# A three-helix minibinder against a helix-hairpin-helix protein

The most distinctive residue of this site is a tryptophan near the target's C-terminus, which meets side chains from two binder helices at once. The target is a helix-hairpin-helix domain-containing protein from Bacillales, and its partner is a 75-residue minibinder. All structures and binding outcomes here are computed, not measured.

Target sequence: MAIFQSVSSIGPKVAGWMIDLGYYSLDEVKNESGSDLINRLELMYGYWMDPCVEDSLRCIVHHANHEGNIKRWHDFSLERKKYRKQFGYPSTRPKLAWTEVYANADILKPR

Starting binder: GMSRDEEMLSFAEHMLKNSDDPEDLMGVLLNMAEDAKDEEIREIAKEGLRAAMKGDAKAAMKKALKEVKEVLKNQ

Structure prediction before any mutation:
Amino acid sequence: MAIFQSVSSIGPKVAGWMIDLGYYSLDEVKNESGSDLINRLELMYGYWMDPCVEDSLRCIVHHANHEGNIKRWHDFSLERKKYRKQFGYPSTRPKLAWTEVYANADILKPR
Amino acid sequence: GMSRDEEMLSFAEHMLKNSDDPEDLMGVLLNMAEDAKDEEIREIAKEGLRAAMKGDAKAAMKKALKEVKEVLKNQ
């Protein structure tokens, strides 16, 4: 987890997801793509996640390949939008939205 | 350098200026609600996300970031 949090703009949640996907070092993600990582993560969890998660995964892949070229996850939002406009999402993408999941989660429950 | 919470504010302000997509803005608020170090900032982000999910995400985020900025100013 600490290794992935060394990537600019990457917090504990995304770092934990990298561990869940089976990655323990930046070298292990070098040949991955952010689009494949998010597709796998969404299938693992059973819901489609907010777009910033894909941007964060793209940022991690970038830093694995470009040590010292500092970027932040929001620097990848235009690339993500272009990619998804051209290629879409896989037909296997979960239909349950993250907004539905979080509406029932403790983080959003009324006090 | 900048703390993680200061960096998150900077990223959020960038997204607020450069995106009209409610999903982008709500995602930023969720990221802050989950990952900010300061508890008050996490609570502000949660309230912002709840407001954004009910309606105008841009207005909700703008209000939330004003409050986050004030918290960081007092640290």
């Amino acid at each position: 987890m600490a290794i992935f949090q060394s990537v600019s703009s990457i917090g504990p949640k995304v770092a934990g997801w990298m561990i869940d996907l089976g990655y323990y070092s930046l070298d292990e993600v070098k040949n991955e793509s952010g689009s494949d990582l998010i597709n796998r993560l969404e299938l693992m969890y059973g819901y489609w996640m907010d777009p910033c998660v894909e941007d964060s995964l793209r940022c991690i892949v970038h830093h694995a390949n470009h040590e010292g070229n500092i970027k932040r996850w929001h620097d990848f939002s235009l690339e993500r939008k272009k990619y998804r406009k051209q290629f879409g999402y896989p037909s296997t993408r979960p239909k349950l939205a993250w907004t539905e999941v979080y509406a029932n989660a403790d983080i959003l429950k009324p006090r | 350098g900048m703390s993680r919470d200061e960096e998150m504010l900077s990223f959020a302000e960038h997204m607020l200026k450069n995106s009209d997509d409610p999903e982008d803005l709500m995602g930023v608020l969720l990221n802050m609600a989950e990952d900010a170090k300061d508890e008050e900032i996490r609570e502000i982000a949660k309230e912002g996300l709840r407001a954004a999910m009910k309606g105008d995400a841009k207005a909700a985020m703008k209000k939330a970031l004003k409050e986050v900025k004030e918290v960081l100013k007092n640290q």

That tryptophan is W98. With Y102, I107 and L108, it forms a hydrophobic patch on the target that receives binder helices 2 and 3. Helix 1 lies along the target's R72, W73 and H74, while helix 2 also reaches its K13, R80 and K81. Each design mutates the template, meaning the best binder so far.

## The rim of the hydrophobic patch

The first design changes E to L at position 34, in helix 2. The modeled complex suggests that binding is about the same as the template's. The glutamate forms a salt bridge with the target's K13 and a hydrogen bond with Y102. Leucine gives up both but still rests against K13 and I107, so these polar links seem dispensable in this setting. E34 stays.

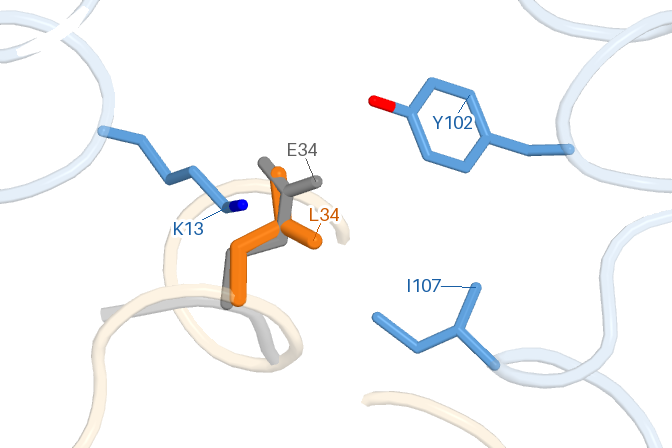
E to L at position 34, with the old side chain in gray, the new one in orange, and target residues K13, Y102 and I107 in blue. Here and below, any dashes link polar atoms that lie close in one sampled model; a bond that most other predictions lack is treated as absent in the text.

According to the structural model, K to E at position 46, in helix 3, leaves binding essentially unaffected. Lysine leans on the target's I107, and glutamate on both I107 and L108. Since the charge can be reversed, the contact probably depends on the aliphatic stem they share. The template keeps K46.

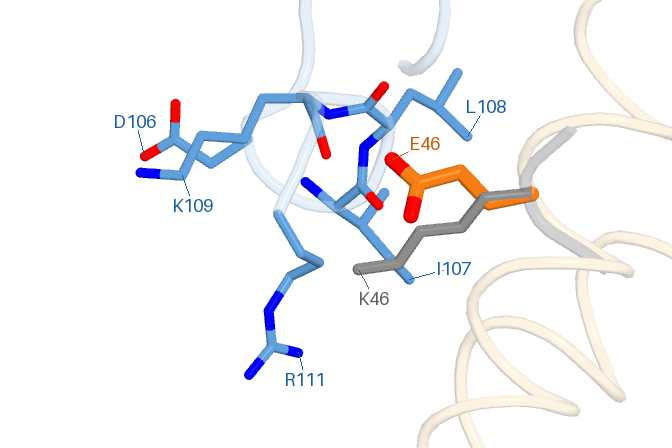
K to E at position 46, beside target residues I107, L108, K109 and R111.

## Helix 1 and the neighboring helices

The next design pairs R to E at position 4 with V to T at position 28. The model suggests that affinity stays about where it was. In helix 1, R4 hydrogen-bonds to the target's Q5 and touches P12, whereas glutamate finds no lasting partner. In helix 2, V28 sits against the target's W73, while the more polar threonine only grazes W73 and C52. Neither mutation is kept.

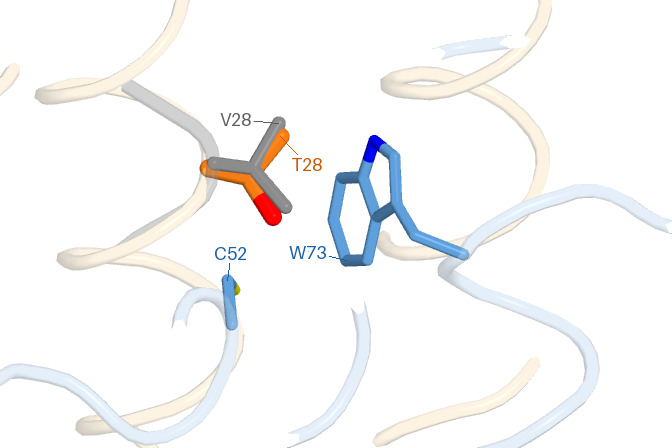
V to T at position 28, with the target's C52 and W73.

If S to D at position 10 and A to W at position 33 are engineered in together, the target is predicted to find the binder a much unchanged partner. Aspartate turns a glancing contact between helix 1 and the target's R72 into a salt bridge. Tryptophan, in helix 2, keeps alanine's contact with I107 and adds Y102. However, the binder's E23 loses its hydrogen bond to W98, and its L49 and M53 leave L108. Gains and losses may cancel, and the template stands.

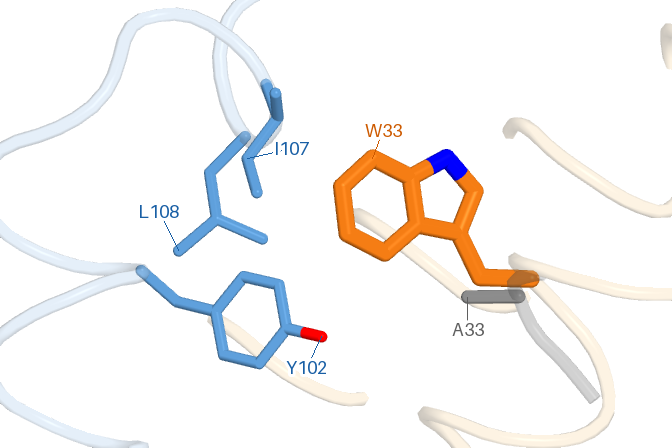
A to W at position 33, with the target's Y102, I107 and L108.

Should R to K at position 4 be made, recognition of the target is expected to continue largely unaltered. Lysine preserves the charge but holds neither Q5 nor P12, and the binder's D35 also slips off P12. As with glutamate, losing arginine's contacts appears to cost little. R4 remains.

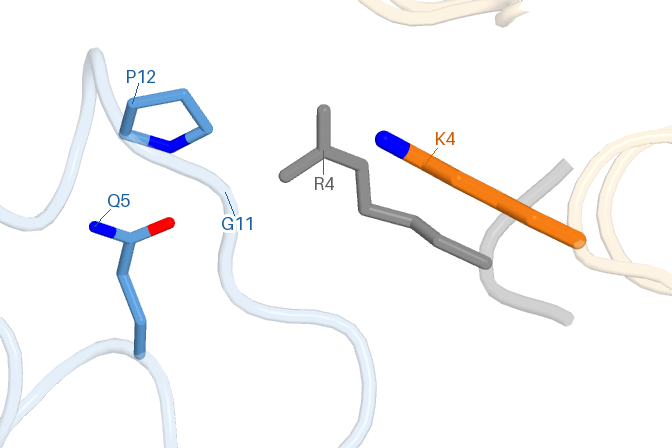
R to K at position 4, near target residues Q5, G11 and P12.

Next come E to W at position 7, in helix 1, and L to V at position 49, in helix 3. The modeled complex suggests that together they loosen binding greatly. In the template, E7 only brushes the target's S9, while L49 nestles against W98 and L108. The mutant cannot be placed reliably on the target, so there are no new contacts to interpret. Either the added bulk or the shortened hydrophobic side chain could be responsible, and both are dropped.

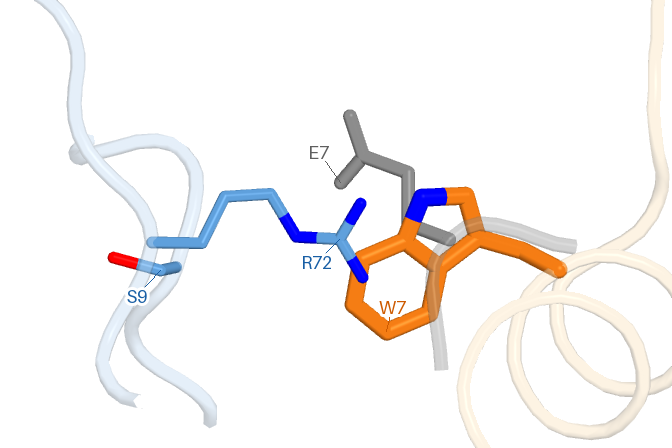
E to W at position 7, with the target's S9 and R72.

## Along helix 2

According to the structural model, L to M at position 30 decreases binding. Both side chains lie against the target's W98 and Y102, although the binder's M53 loses touch with L108. The contacts say little more. Perhaps branched leucine fits these rings better than flexible methionine, which has more freedom to lose on binding. L30 is retained.

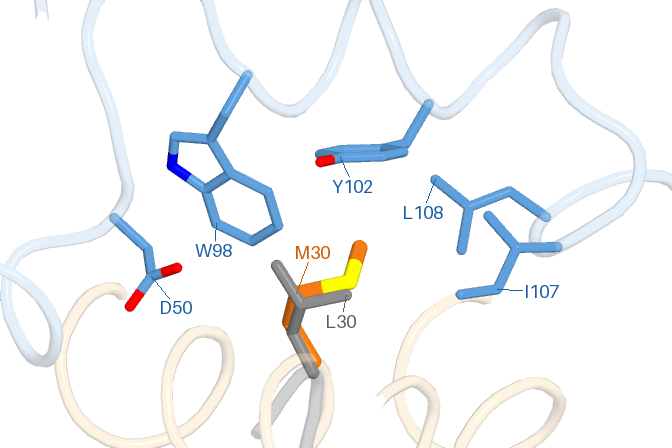
L to M at position 30, among target residues D50, W98, Y102, I107 and L108.

The model suggests that D to Y at position 35 leaves affinity roughly where it was. Like aspartate, tyrosine touches the target's G11 and P12 and hydrogen-bonds to the backbone of K13. It adds packing against K13, while the binder's E34 loses its hydrogen bond to Y102. There seems to be room for a ring but no net benefit, so D35 stays.

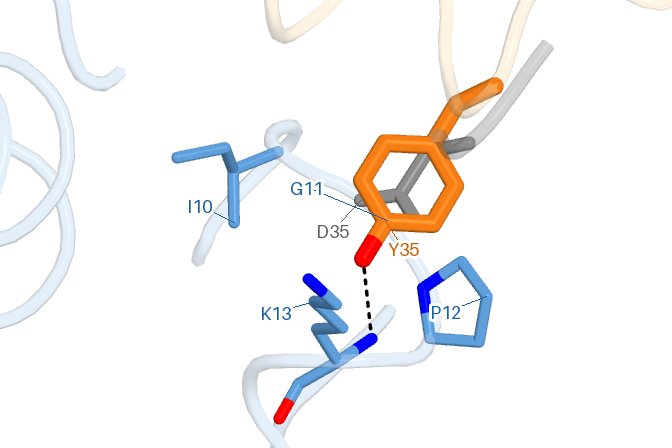
D to Y at position 35, beside the target's I10, G11, P12 and K13.

## Around the target's W73 and W98

If F to D at position 11 and V to F at position 28 are both introduced, the target is predicted to find the binder a far tighter partner. F11, in helix 1, rests against the target's S9, R72 and H74. Aspartate stays against R72 and H74, adding a salt bridge to R72 and hydrogen bonds to W73 and H74. Phenylalanine at 28 touches W73, as valine does. A carboxylate plausibly suits this cluster of hydrogen-bond donors better than a phenyl ring, but this design alone cannot divide the credit. The double mutant becomes the template.

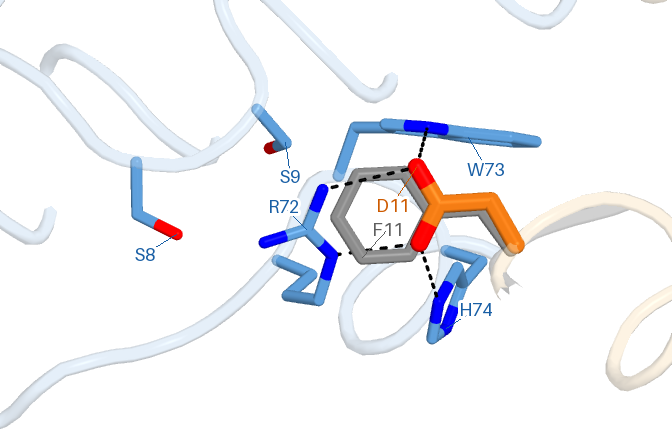
F to D at position 11, with target residues S9, R72, W73 and H74.

Should M to K at position 26 be made in helix 2, predicted recognition will carry on much as before. Lysine lies against the target's W98 as methionine does, presumably through its methylene chain. The binder's E23 loses contact with W48 at no apparent cost. The template keeps M26.

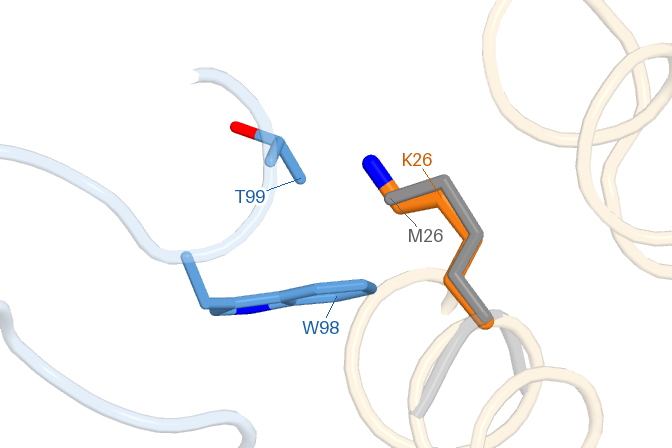
M to K at position 26, with the target's W98 and T99.

## The target's basic side chains

Another design combines R to I at position 4 with E to Q at position 34. The modeled complex suggests much looser binding than the template's. Isoleucine loses arginine's contact with the target's P12. Glutamine keeps the hydrogen bond to Y102 and touches K13, but gives up the K13 salt bridge and the I107 contact. The binder's R50 also loses its packing and backbone hydrogen bond with L108.

It is tempting to blame the salt bridge, yet leucine at 34 loses it harmlessly in the starting binder, where position 4 is also tolerant. The combination, the new background or the shift at R50 may matter. Neither mutation is carried forward.

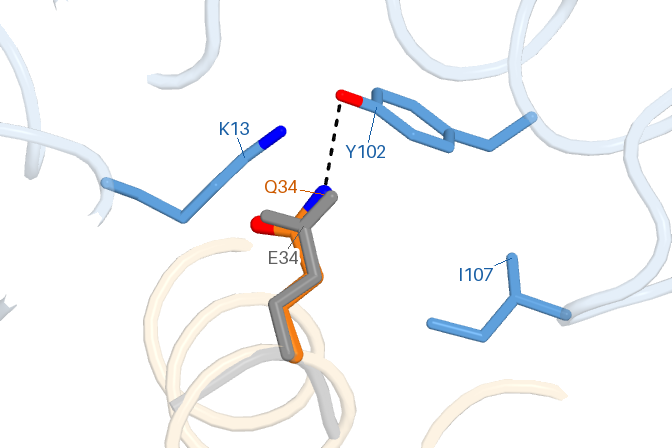
E to Q at position 34, with the target's K13, Y102 and I107.

According to the structural model, E to M at position 7 decreases binding. In this template E7 forms a salt bridge with the target's R72, alongside D11. Methionine merely skims S8, S9 and R72. The lost charge pair is the likely cause, and a new hydrogen bond from D11 to the target's S9 apparently does not compensate. E7 stays.

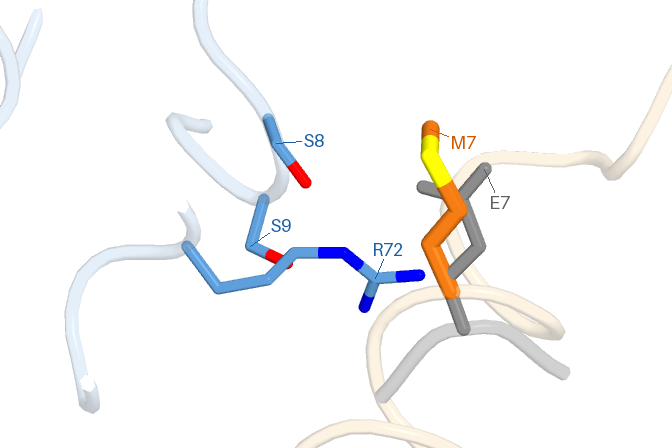
E to M at position 7, near target residues S8, S9 and R72.

The model suggests that S to T at position 19, in the loop after helix 1, leaves affinity higher than before. Both residues make only marginal contact with the target's K81, so the contacts do not explain the gain. Threonine's branched side chain might steady the loop. T19 joins the template.

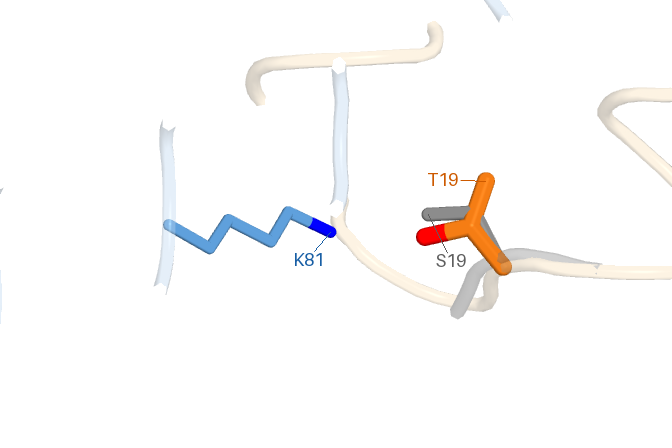
S to T at position 19, beside the target's K81.

## Packing against the aromatic rings

If L to W at position 49 is engineered in, the target is expected to find the binder a looser partner. Tryptophan keeps leucine's contacts with the target's W98 and L108 and extends to T99, Y102 and A103. Its neighbors in helix 3 lose out, as R50 leaves L108 and M53 leaves both T99 and L108. The large ring may hold the rest of the helix away from the surface. L49 is retained.

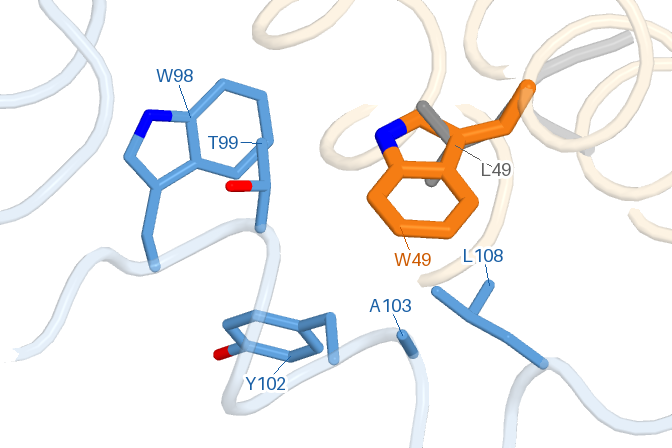
L to W at position 49, among the target's W98, T99, Y102, A103 and L108.

Should L to K at position 30 and D to Y at position 35 be made together, recognition is predicted to deteriorate. Lysine still lies against the target's W98 and Y102 and gains a salt bridge to D50. Tyrosine now touches I10 and K13, without aspartate's backbone hydrogen bond or its G11 and P12 contacts, and several contacts shift elsewhere. Since tyrosine alone is neutral in the starting binder, suspicion falls on the cost of desolvating lysine in a hydrophobic patch. But tyrosine sits differently here and may share the blame. The template stands.

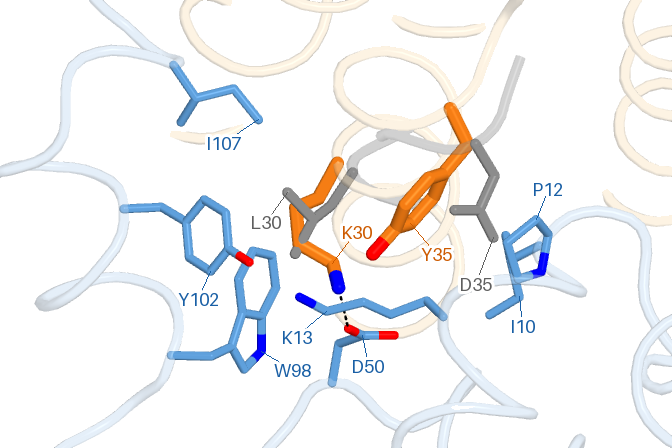
L to K at position 30 and D to Y at position 35, with target residues including I10, K13, D50, W98 and Y102.

The modeled complex suggests that F to V at position 28, which restores the starting residue, tightens binding. Either side chain touches the target's W73. With valine, the binder's D11 trades its hydrogen bond to W73 for packing, and its M15 gains contact with H74, so the smaller residue may let helix 1 settle better. Valine is kept. The result also implies that the earlier double mutant owes its gain to D11.

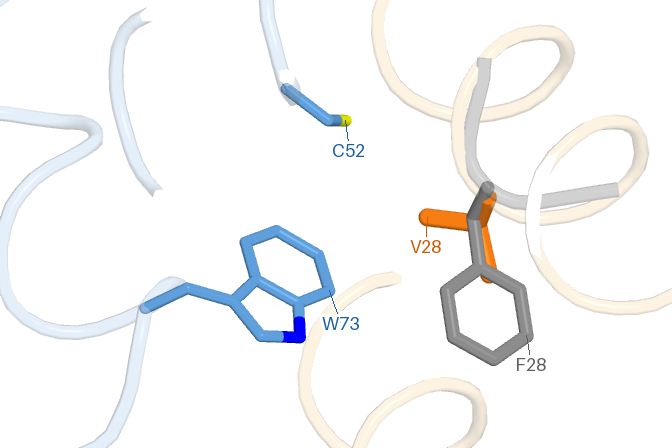
F to V at position 28, with the target's C52 and W73.

## The whole interface

The best design differs from the start by F to D at position 11 and S to T at position 19. It is predicted to bind far better than the starting binder, and its interface is modeled with confidence.

Final binder: GMSRDEEMLSDAEHMLKNTDDPEDLMGVLLNMAEDAKDEEIREIAKEGLRAAMKGDAKAAMKKALKEVKEVLKNQ

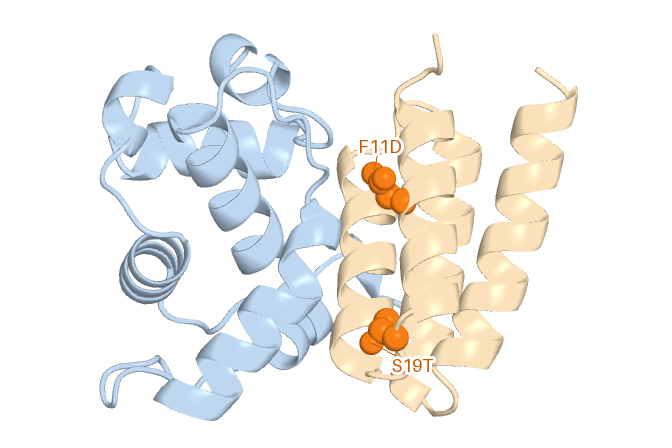
The final complex, with the target in pale blue, the binder in pale orange, and the side chains that differ from the start, D11 and T19, as orange spheres.

The predictions favor acidic side chains at binder positions 7 and 11, where both pair with the target's R72 and aspartate 11 also hydrogen-bonds to H74. They prefer threonine to serine in the loop at 19, and compact valine to phenylalanine at 28, against W73. Around W98 they favor leucine at 30 and 49, which suggests that fit matters more than bulk on this patch. The binder's D24 and E43 also form salt bridges, though no design tests them.

Positions 4, 26, 33, 34, 35 and 46 each tolerate some substitution without predicted gain. The changes to avoid are removing the charge at 7, placing methionine at 30 or tryptophan at 49, and three pairings whose effects remain unseparated: tryptophan at 7 with valine at 49, isoleucine at 4 with glutamine at 34, and lysine at 30 with tyrosine at 35.